Side-chain choices for a nanobody against a bacterial phosphatase domain

A protein surface that mixes hydrocarbon side chains, charged groups and exposed backbone poses a chemical problem: a binder must cover the nonpolar parts without stripping water from polar groups it cannot satisfy. The surface here belongs to the DSP-PTPase phosphatase fused to NAD+ kinase domain-containing protein from Pseudomonadota, and the binder is a 124-residue nanobody (VHH).

Target sequence: MEKIRNFVQLTPLIATGGQPKAEQFLSIAENGYDYVINLGMLDHPDAVLEEDQLVSELGMSYIHVPVKFDAPSKKQVALFCRLLSLLKTQKVFVHCIMNYRVSAFMYHYFSKVEKCSEHASKSIMFERWDINPVWQEMLKWSAEDLGLGD

Starting nanobody: QVQLQESGGGLVQAGGSLRLSCTTSGFTENFFWMSWFRQAPGEEREFVGAILSNGQYTDYADSVKGRFTISRDNAKNTFYLQMNSLKTEDTAVYYCAKPDYLNLSRDPSDYAYWGQGTQVTVSS

A model of the two together, with the target as the first chain:
Amino acid sequence: MEKIRNFVQLTPLIATGGQPKAEQFLSIAENGYDYVINLGMLDHPDAVLEEDQLVSELGMSYIHVPVKFDAPSKKQVALFCRLLSLLKTQKVFVHCIMNYRVSAFMYHYFSKVEKCSEHASKSIMFERWDINPVWQEMLKWSAEDLGLGD
Amino acid sequence: QVQLQESGGGLVQAGGSLRLSCTTSGFTENFFWMSWFRQAPGEEREFVGAILSNGQYTDYADSVKGRFTISRDNAKNTFYLQMNSLKTEDTAVYYCAKPDYLNLSRDPSDYAYWGQGTQVTVSS
Repeated sequence: MEKIRNFVQLTPLIATGGQPKAEQFLSIAENGYDYVINLGMLDHPDAVLEEDQLVSELGMSYIHVPVKFDAPSKKQVALFCRLLSLLKTQKVFVHCIMNYRVSAFMYHYFSKVEKCSEHASKSIMFERWDINPVWQEMLKWSAEDLGLGD
Repeated sequence: QVQLQESGGGLVQAGGSLRLSCTTSGFTENFFWMSWFRQAPGEEREFVGAILSNGQYTDYADSVKGRFTISRDNAKNTFYLQMNSLKTEDTAVYYCAKPDYLNLSRDPSDYAYWGQGTQVTVSS
């Protein structure tokens, strides 16, 4: 799995990355992952168009929440946080194209659901990504903005 | 700011035990990976094991599984490496290390903060 683009193991149950090549899904399955969550758009040239088929044939469940890189939404972040909360006892691999969207979505999960501090909610990808204004604004969204308060 | 200090190294005979300590200061969060690495002369730093600061998860290199245990004392911000059934190939300088961000990694280049190291020498 470490050969997957921008791979980051966050916990033993949560790994993140950029777009895996088709042959790399076997490695994800062999490492005991139960779910693949894809946040990438299928119109990107690196996308694996048959990914749902590959993941399912390997005995994993596939979830696609397509996030446009220039237009993340509060509803998508809220959905993602609720999905991960539901799956918290299972091994989940979360990817997009470059692990940029995923790292920003994971920030909200750790800070709003797991109640980690802001710094502790960031992965190493925050050193590797020049975060543009769209995502700088997205990272400022509150638990109330996301409907995850209380 | 963030400071790490190893202690407890020394000379021990093969088959013996030793406990290393890593004392921490300057941490503003309590959710992070803390790892132990070792380096023998002329070799690269090698992953030994890791613990998530809440104690929920550990990870160990295959070479030390069943012999080494990582634990923590949150009240004193201290992490321990208990080394049992020591072998001569365990001879190295031992380091504790922390990544700047949440990252379970066996790669030393992913770690931002390092202690100065403590020597462990296992004699036959």

All structures and outcomes described here are model predictions, with no experiment behind them. Numbering runs sequentially along each chain, not by an antibody scheme. Each variant makes one change in the nanobody and is compared with the parent sequence, meaning the best design up to that point.

1. Y101->G removes a CDR3 side chain that lies against target H119, K122, S123, I124 and E127. Computed binding goes down sharply, and the variant cannot be placed reliably on the target. Glycine probably costs twice, giving up a broad contact surface and making the loop more flexible.

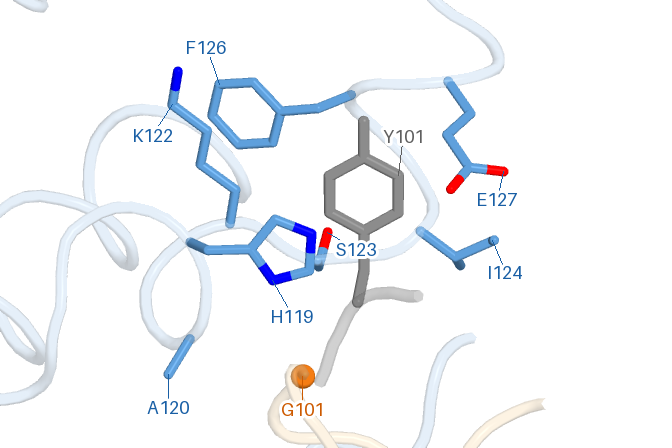
Y101->G, with the old side chain in gray, the new residue in orange and target residues, including H119, K122, I124 and E127, in blue. Each close-up shows one of several predicted models, with close polar atoms joined by dashes; the text counts only contacts that most of the models share.

2. L104->N alters a CDR3 leucine that touches target Q9 and P12 and shares a backbone hydrogen bond with Q9. The predicted effect is strongly negative, with no dependable binding arrangement. Asparagine has the same backbone groups, so the likely problem is a polar amide where hydrocarbon covered the proline ring.

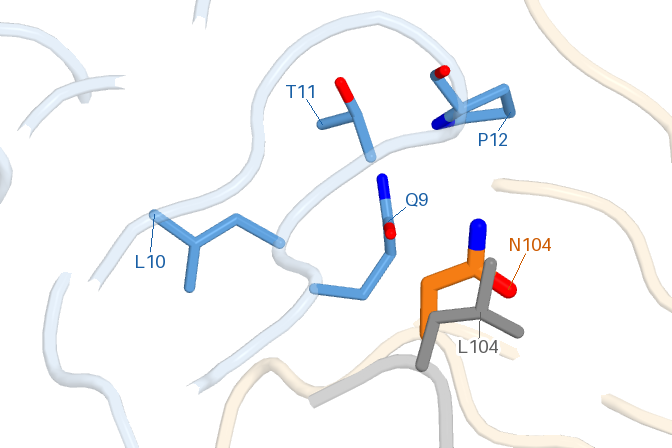
L104->N beside target Q9, L10, T11 and P12.

3. W33->T replaces a CDR1 tryptophan that rests on target P12 and hydrogen-bonds to the backbone of target L10. The change is expected to reduce affinity greatly. No convincing complex emerges, presumably because threonine is too short to supply either the indole's flat face or its hydrogen bond.

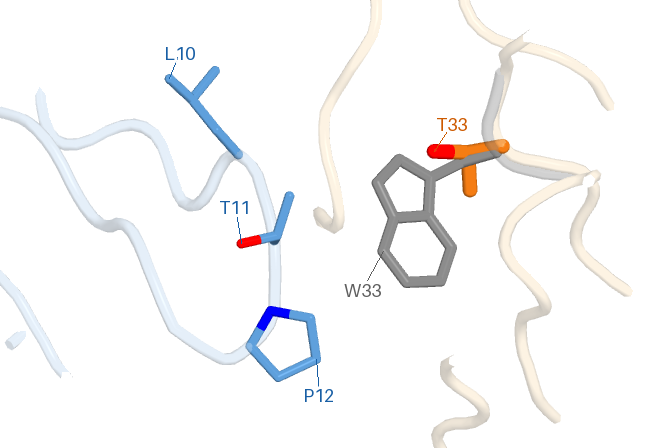
W33->T, laid onto the parent's pose, near target L10, T11 and P12.

4. Y57->M exchanges a CDR2 tyrosine in contact with target P12 and L13. Predicted binding is much reduced, and the nanobody's position becomes uncertain. Aromatic rings often stack well on proline, and a flexible thioether may be a poor substitute.

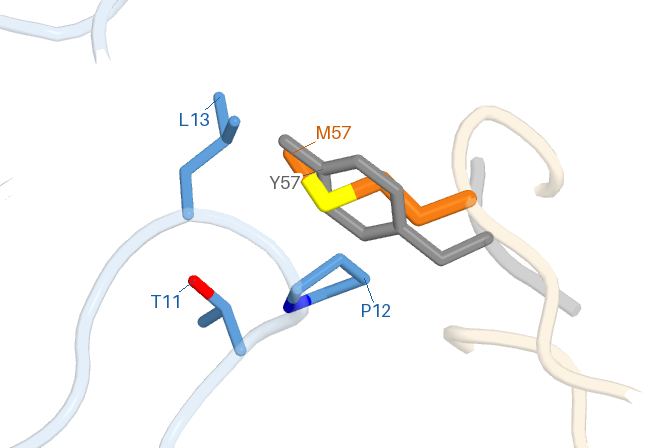
Y57->M with target T11, P12 and L13.

5. E29->D shortens a CDR1 glutamate that only grazes target S117, H119 and A120. Computed binding goes up substantially, and this variant becomes the parent sequence. D29 settles against H119 and A120, while neighbouring binder N30 gains contact with target C116 and hydrogen bonds to the backbone and side chain of S117. Since the charge is the same, the shorter side chain probably lets the loop sit closer.

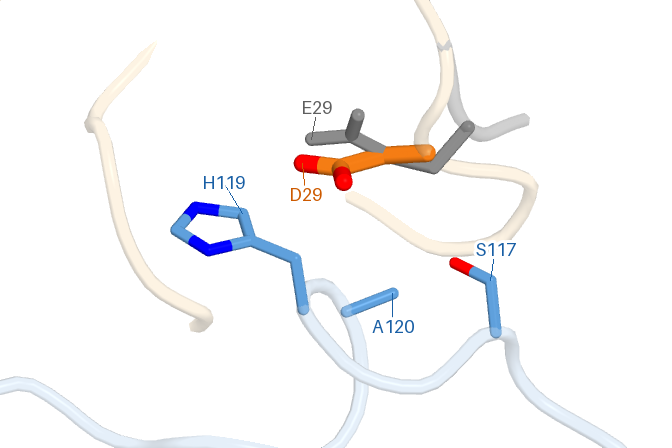
E29->D next to target S117, H119 and A120.

6. Y57->L puts a branched aliphatic group in place of the ring lying on target P12 and L13. This is predicted to diminish binding severely, leaving no trustworthy pose. Together with methionine, leucine suggests that hydrophobicity alone is not enough here.

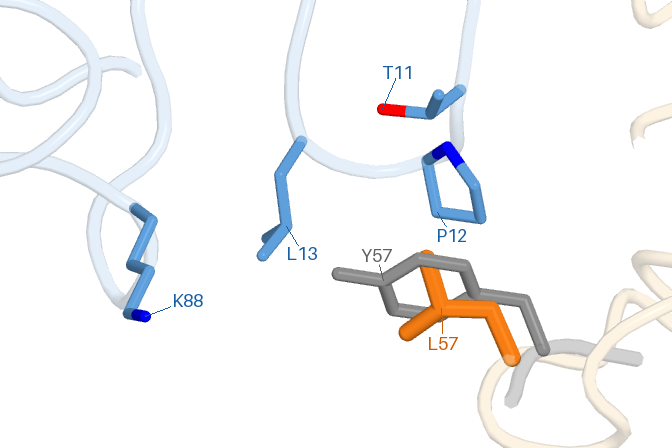
Y57->L among target T11, P12, L13 and K88.

7. Y57->F takes the hydroxyl off that same ring over target P12 and L13. Predicted binding is improved, and F57 joins D29 in the parent sequence. Phenylalanine keeps both contacts, consistent with a need for an aromatic ring. The contacts do not explain the gain itself, though the hydroxyl may have been costly to desolvate.

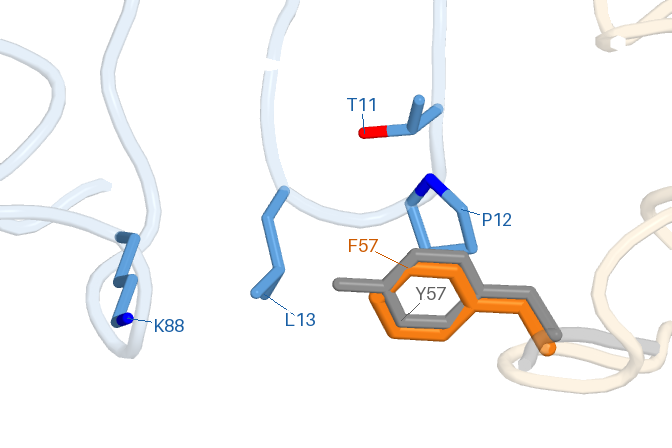
Y57->F among target T11, P12, L13 and K88.

8. Y101->I substitutes isoleucine for the tyrosine spanning target H119, K122, S123, I124 and E127. The change is expected to reduce affinity by a wide margin. The complex is no longer modelled with confidence, perhaps because a compact, beta-branched side chain cannot reach across this stretch as a ring does.

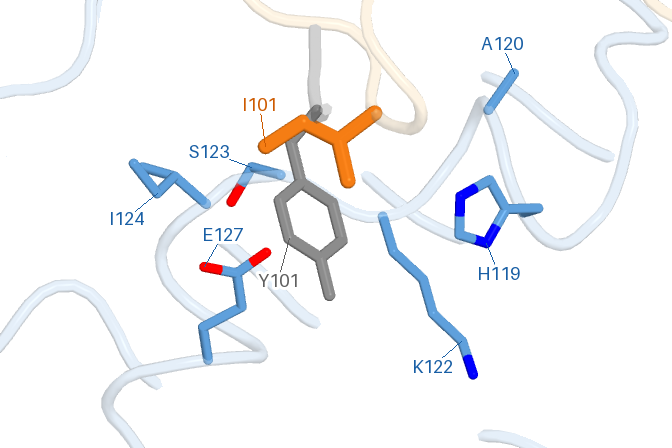
Y101->I facing target H119, A120, K122, S123, I124 and E127.

9. Y101->H offers an imidazole to the patch that tyrosine covers, target H119, K122, S123, I124 and E127. The predicted effect is negative, though less so than for glycine or isoleucine. Histidine retains these contacts and adds hydrogen bonds to E127 and the K122 backbone. Its flat ring probably preserves the fit, but the new bonds may not repay the cost of burying a smaller, more polar group.

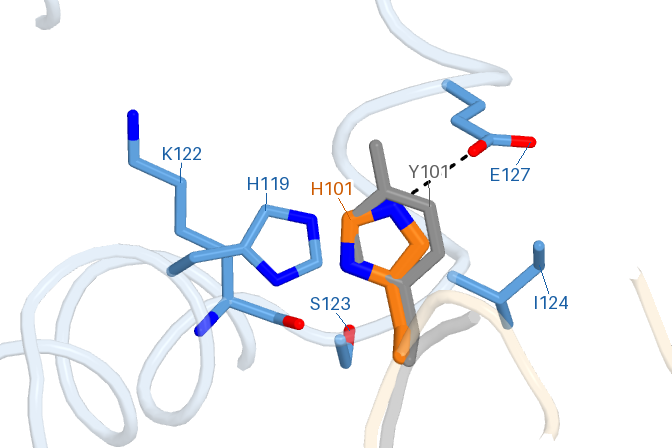
Y101->H facing target H119, K122, S123, I124 and E127.

10. Y101->L places leucine where tyrosine meets target H119, K122, S123, I124 and E127. Computed binding goes down steeply. Yet leucine touches all of these plus target F126, binder L102 gains backbone hydrogen bonds with K122 and I124, and binder N103 reaches I124. Meanwhile binder N30 loses its hydrogen bond to the target K115 backbone and its packing against target S117. These contacts do not readily explain so large a drop, but the series at position 101 suggests that an aromatic ring matters.

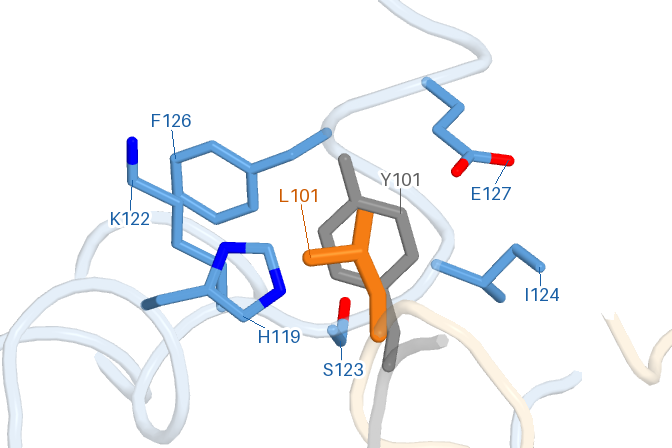
Y101->L facing target H119, K122, S123, I124, F126 and E127.

11. N30->L changes a CDR1 asparagine that touches target C116 and S117 and hydrogen-bonds to the S117 side chain and the target backbone at K115 and S117. Predicted binding is greatly reduced, with no well-defined pose. Leucine is similar in size but cannot form side-chain hydrogen bonds, which likely accounts for the loss.

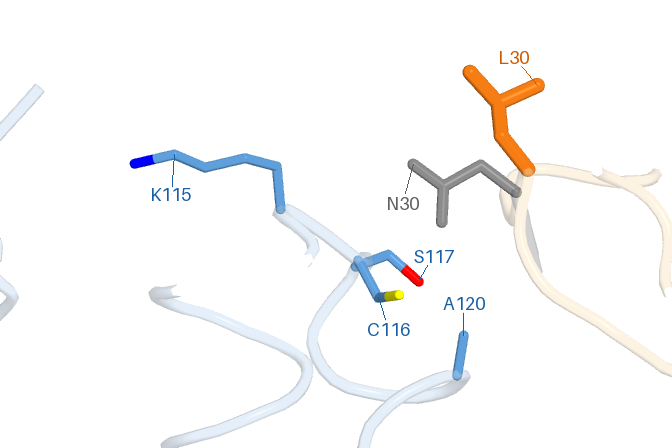
N30->L near target K115, C116, S117 and A120.

12. N30->E swaps the same amide, which engages target K115, C116 and S117, for a carboxylate. The change is predicted to diminish binding markedly. E30 makes no lasting contact with the target. Polarity alone seems insufficient, as glutamate is longer, charged and unable to donate a side-chain hydrogen bond.

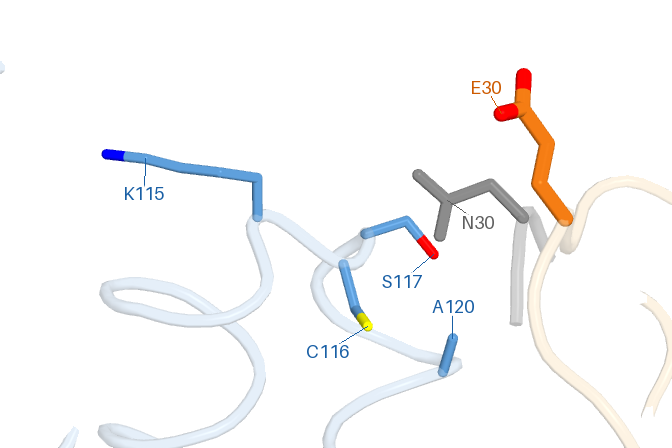
N30->E near target K115, C116, S117 and A120.

13. D29->M replaces the aspartate that, in the current parent sequence, lies against target H119 and A120 and hydrogen-bonds to H119. The predicted effect is large and negative, and no reliable complex results. With glutamate also ranking well below aspartate, this position appears to suit a short polar side chain.

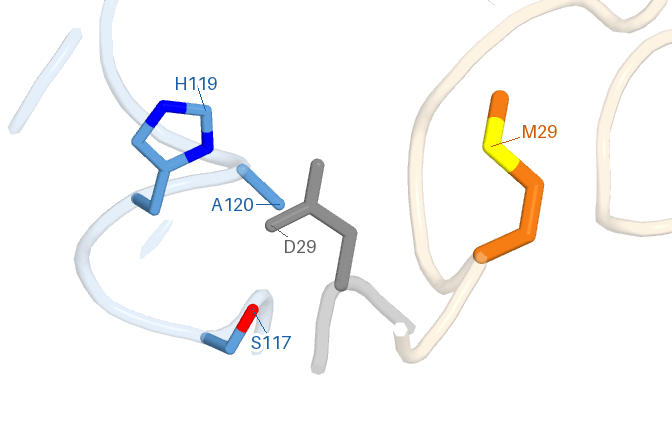
D29->M, laid onto the parent's pose, beside target S117, H119 and A120.

14. L102->E introduces an acid at a CDR3 position where leucine contacts target L10 and F110. Computed binding goes far down, and the binding geometry is left unresolved. A carboxylate among these nonpolar side chains would probably shed its water with nothing to compensate.

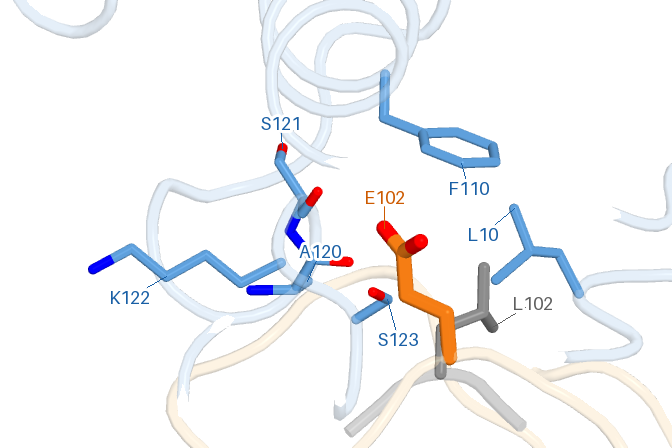
L102->E with target L10, F110, A120, S121, K122 and S123.

15. N103->V alters a CDR3 asparagine that just brushes target V8 and Q9. The change is expected to enhance affinity and is carried forward. V103 nestles against target V8 and I124. Binder Y101 gains contact with target F126 and binder L102 gains backbone hydrogen bonds with target K122 and I124, although binder N30 loses its bond to the target K115 backbone. Valine plausibly matches its nonpolar neighbours and favors an extended backbone suited to such pairing.

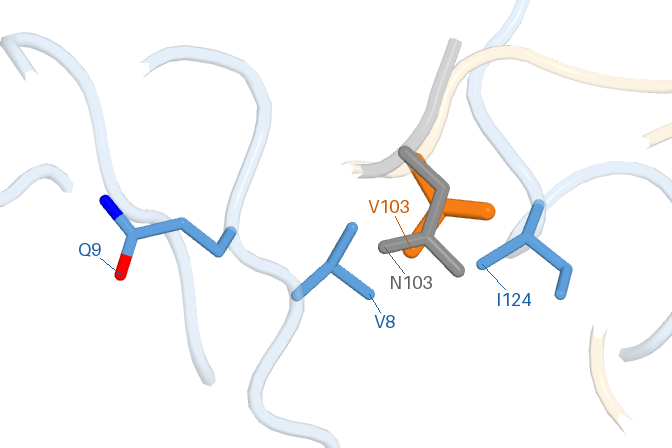
N103->V beside target V8, Q9 and I124.

The best design overall is E29->D/Y57->F/N103->V. Its predicted binding is far better than that of the start, and its interface is modelled with confidence.

Final nanobody: QVQLQESGGGLVQAGGSLRLSCTTSGFTDNFFWMSWFRQAPGEEREFVGAILSNGQFTDYADSVKGRFTISRDNAKNTFYLQMNSLKTEDTAVYYCAKPDYLVLSRDPSDYAYWGQGTQVTVSS

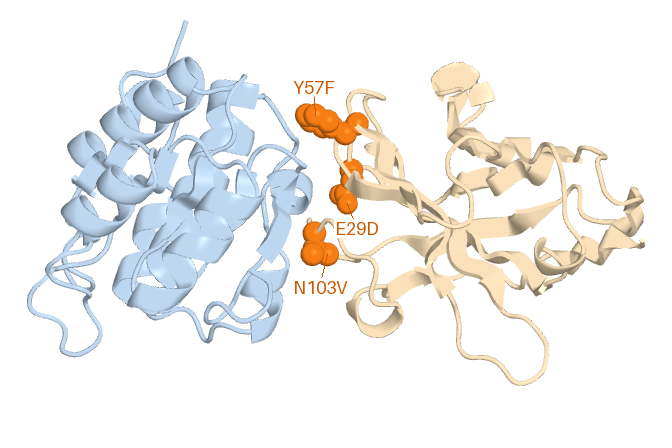
The whole final complex, with the target in pale blue, the nanobody in pale orange and the side chains that differ from the start as orange spheres.

The predictions favor a binder whose CDR3 bridges two target segments, V8 to P12 and H119 to E127, using both side-chain packing and backbone hydrogen bonds. In that loop they favor tyrosine at 101, leucine at 102 and 104, and a small hydrophobic residue, valine, at 103. Binder D100 also hydrogen-bonds to target H119 while lying near the like charge of target E127, and binder D110 touches target I124, but no variant tests either position.

Outside CDR3, the predictions favor aromatic rings around target P12, with tryptophan at binder position 33 and phenylalanine at 57. Along target C116 to A120 they favor short polar residues, aspartate at 29 and asparagine at 30, while the untested binder F31 covers target F110 and C116. They disfavor nonaromatic replacements at 33, 57 and 101, longer or nonpolar side chains at 29 and 30, an acid at 102 and a polar amide at 104. Extra contacts alone are a poor guide, since histidine and leucine at 101 both add some while lowering computed binding.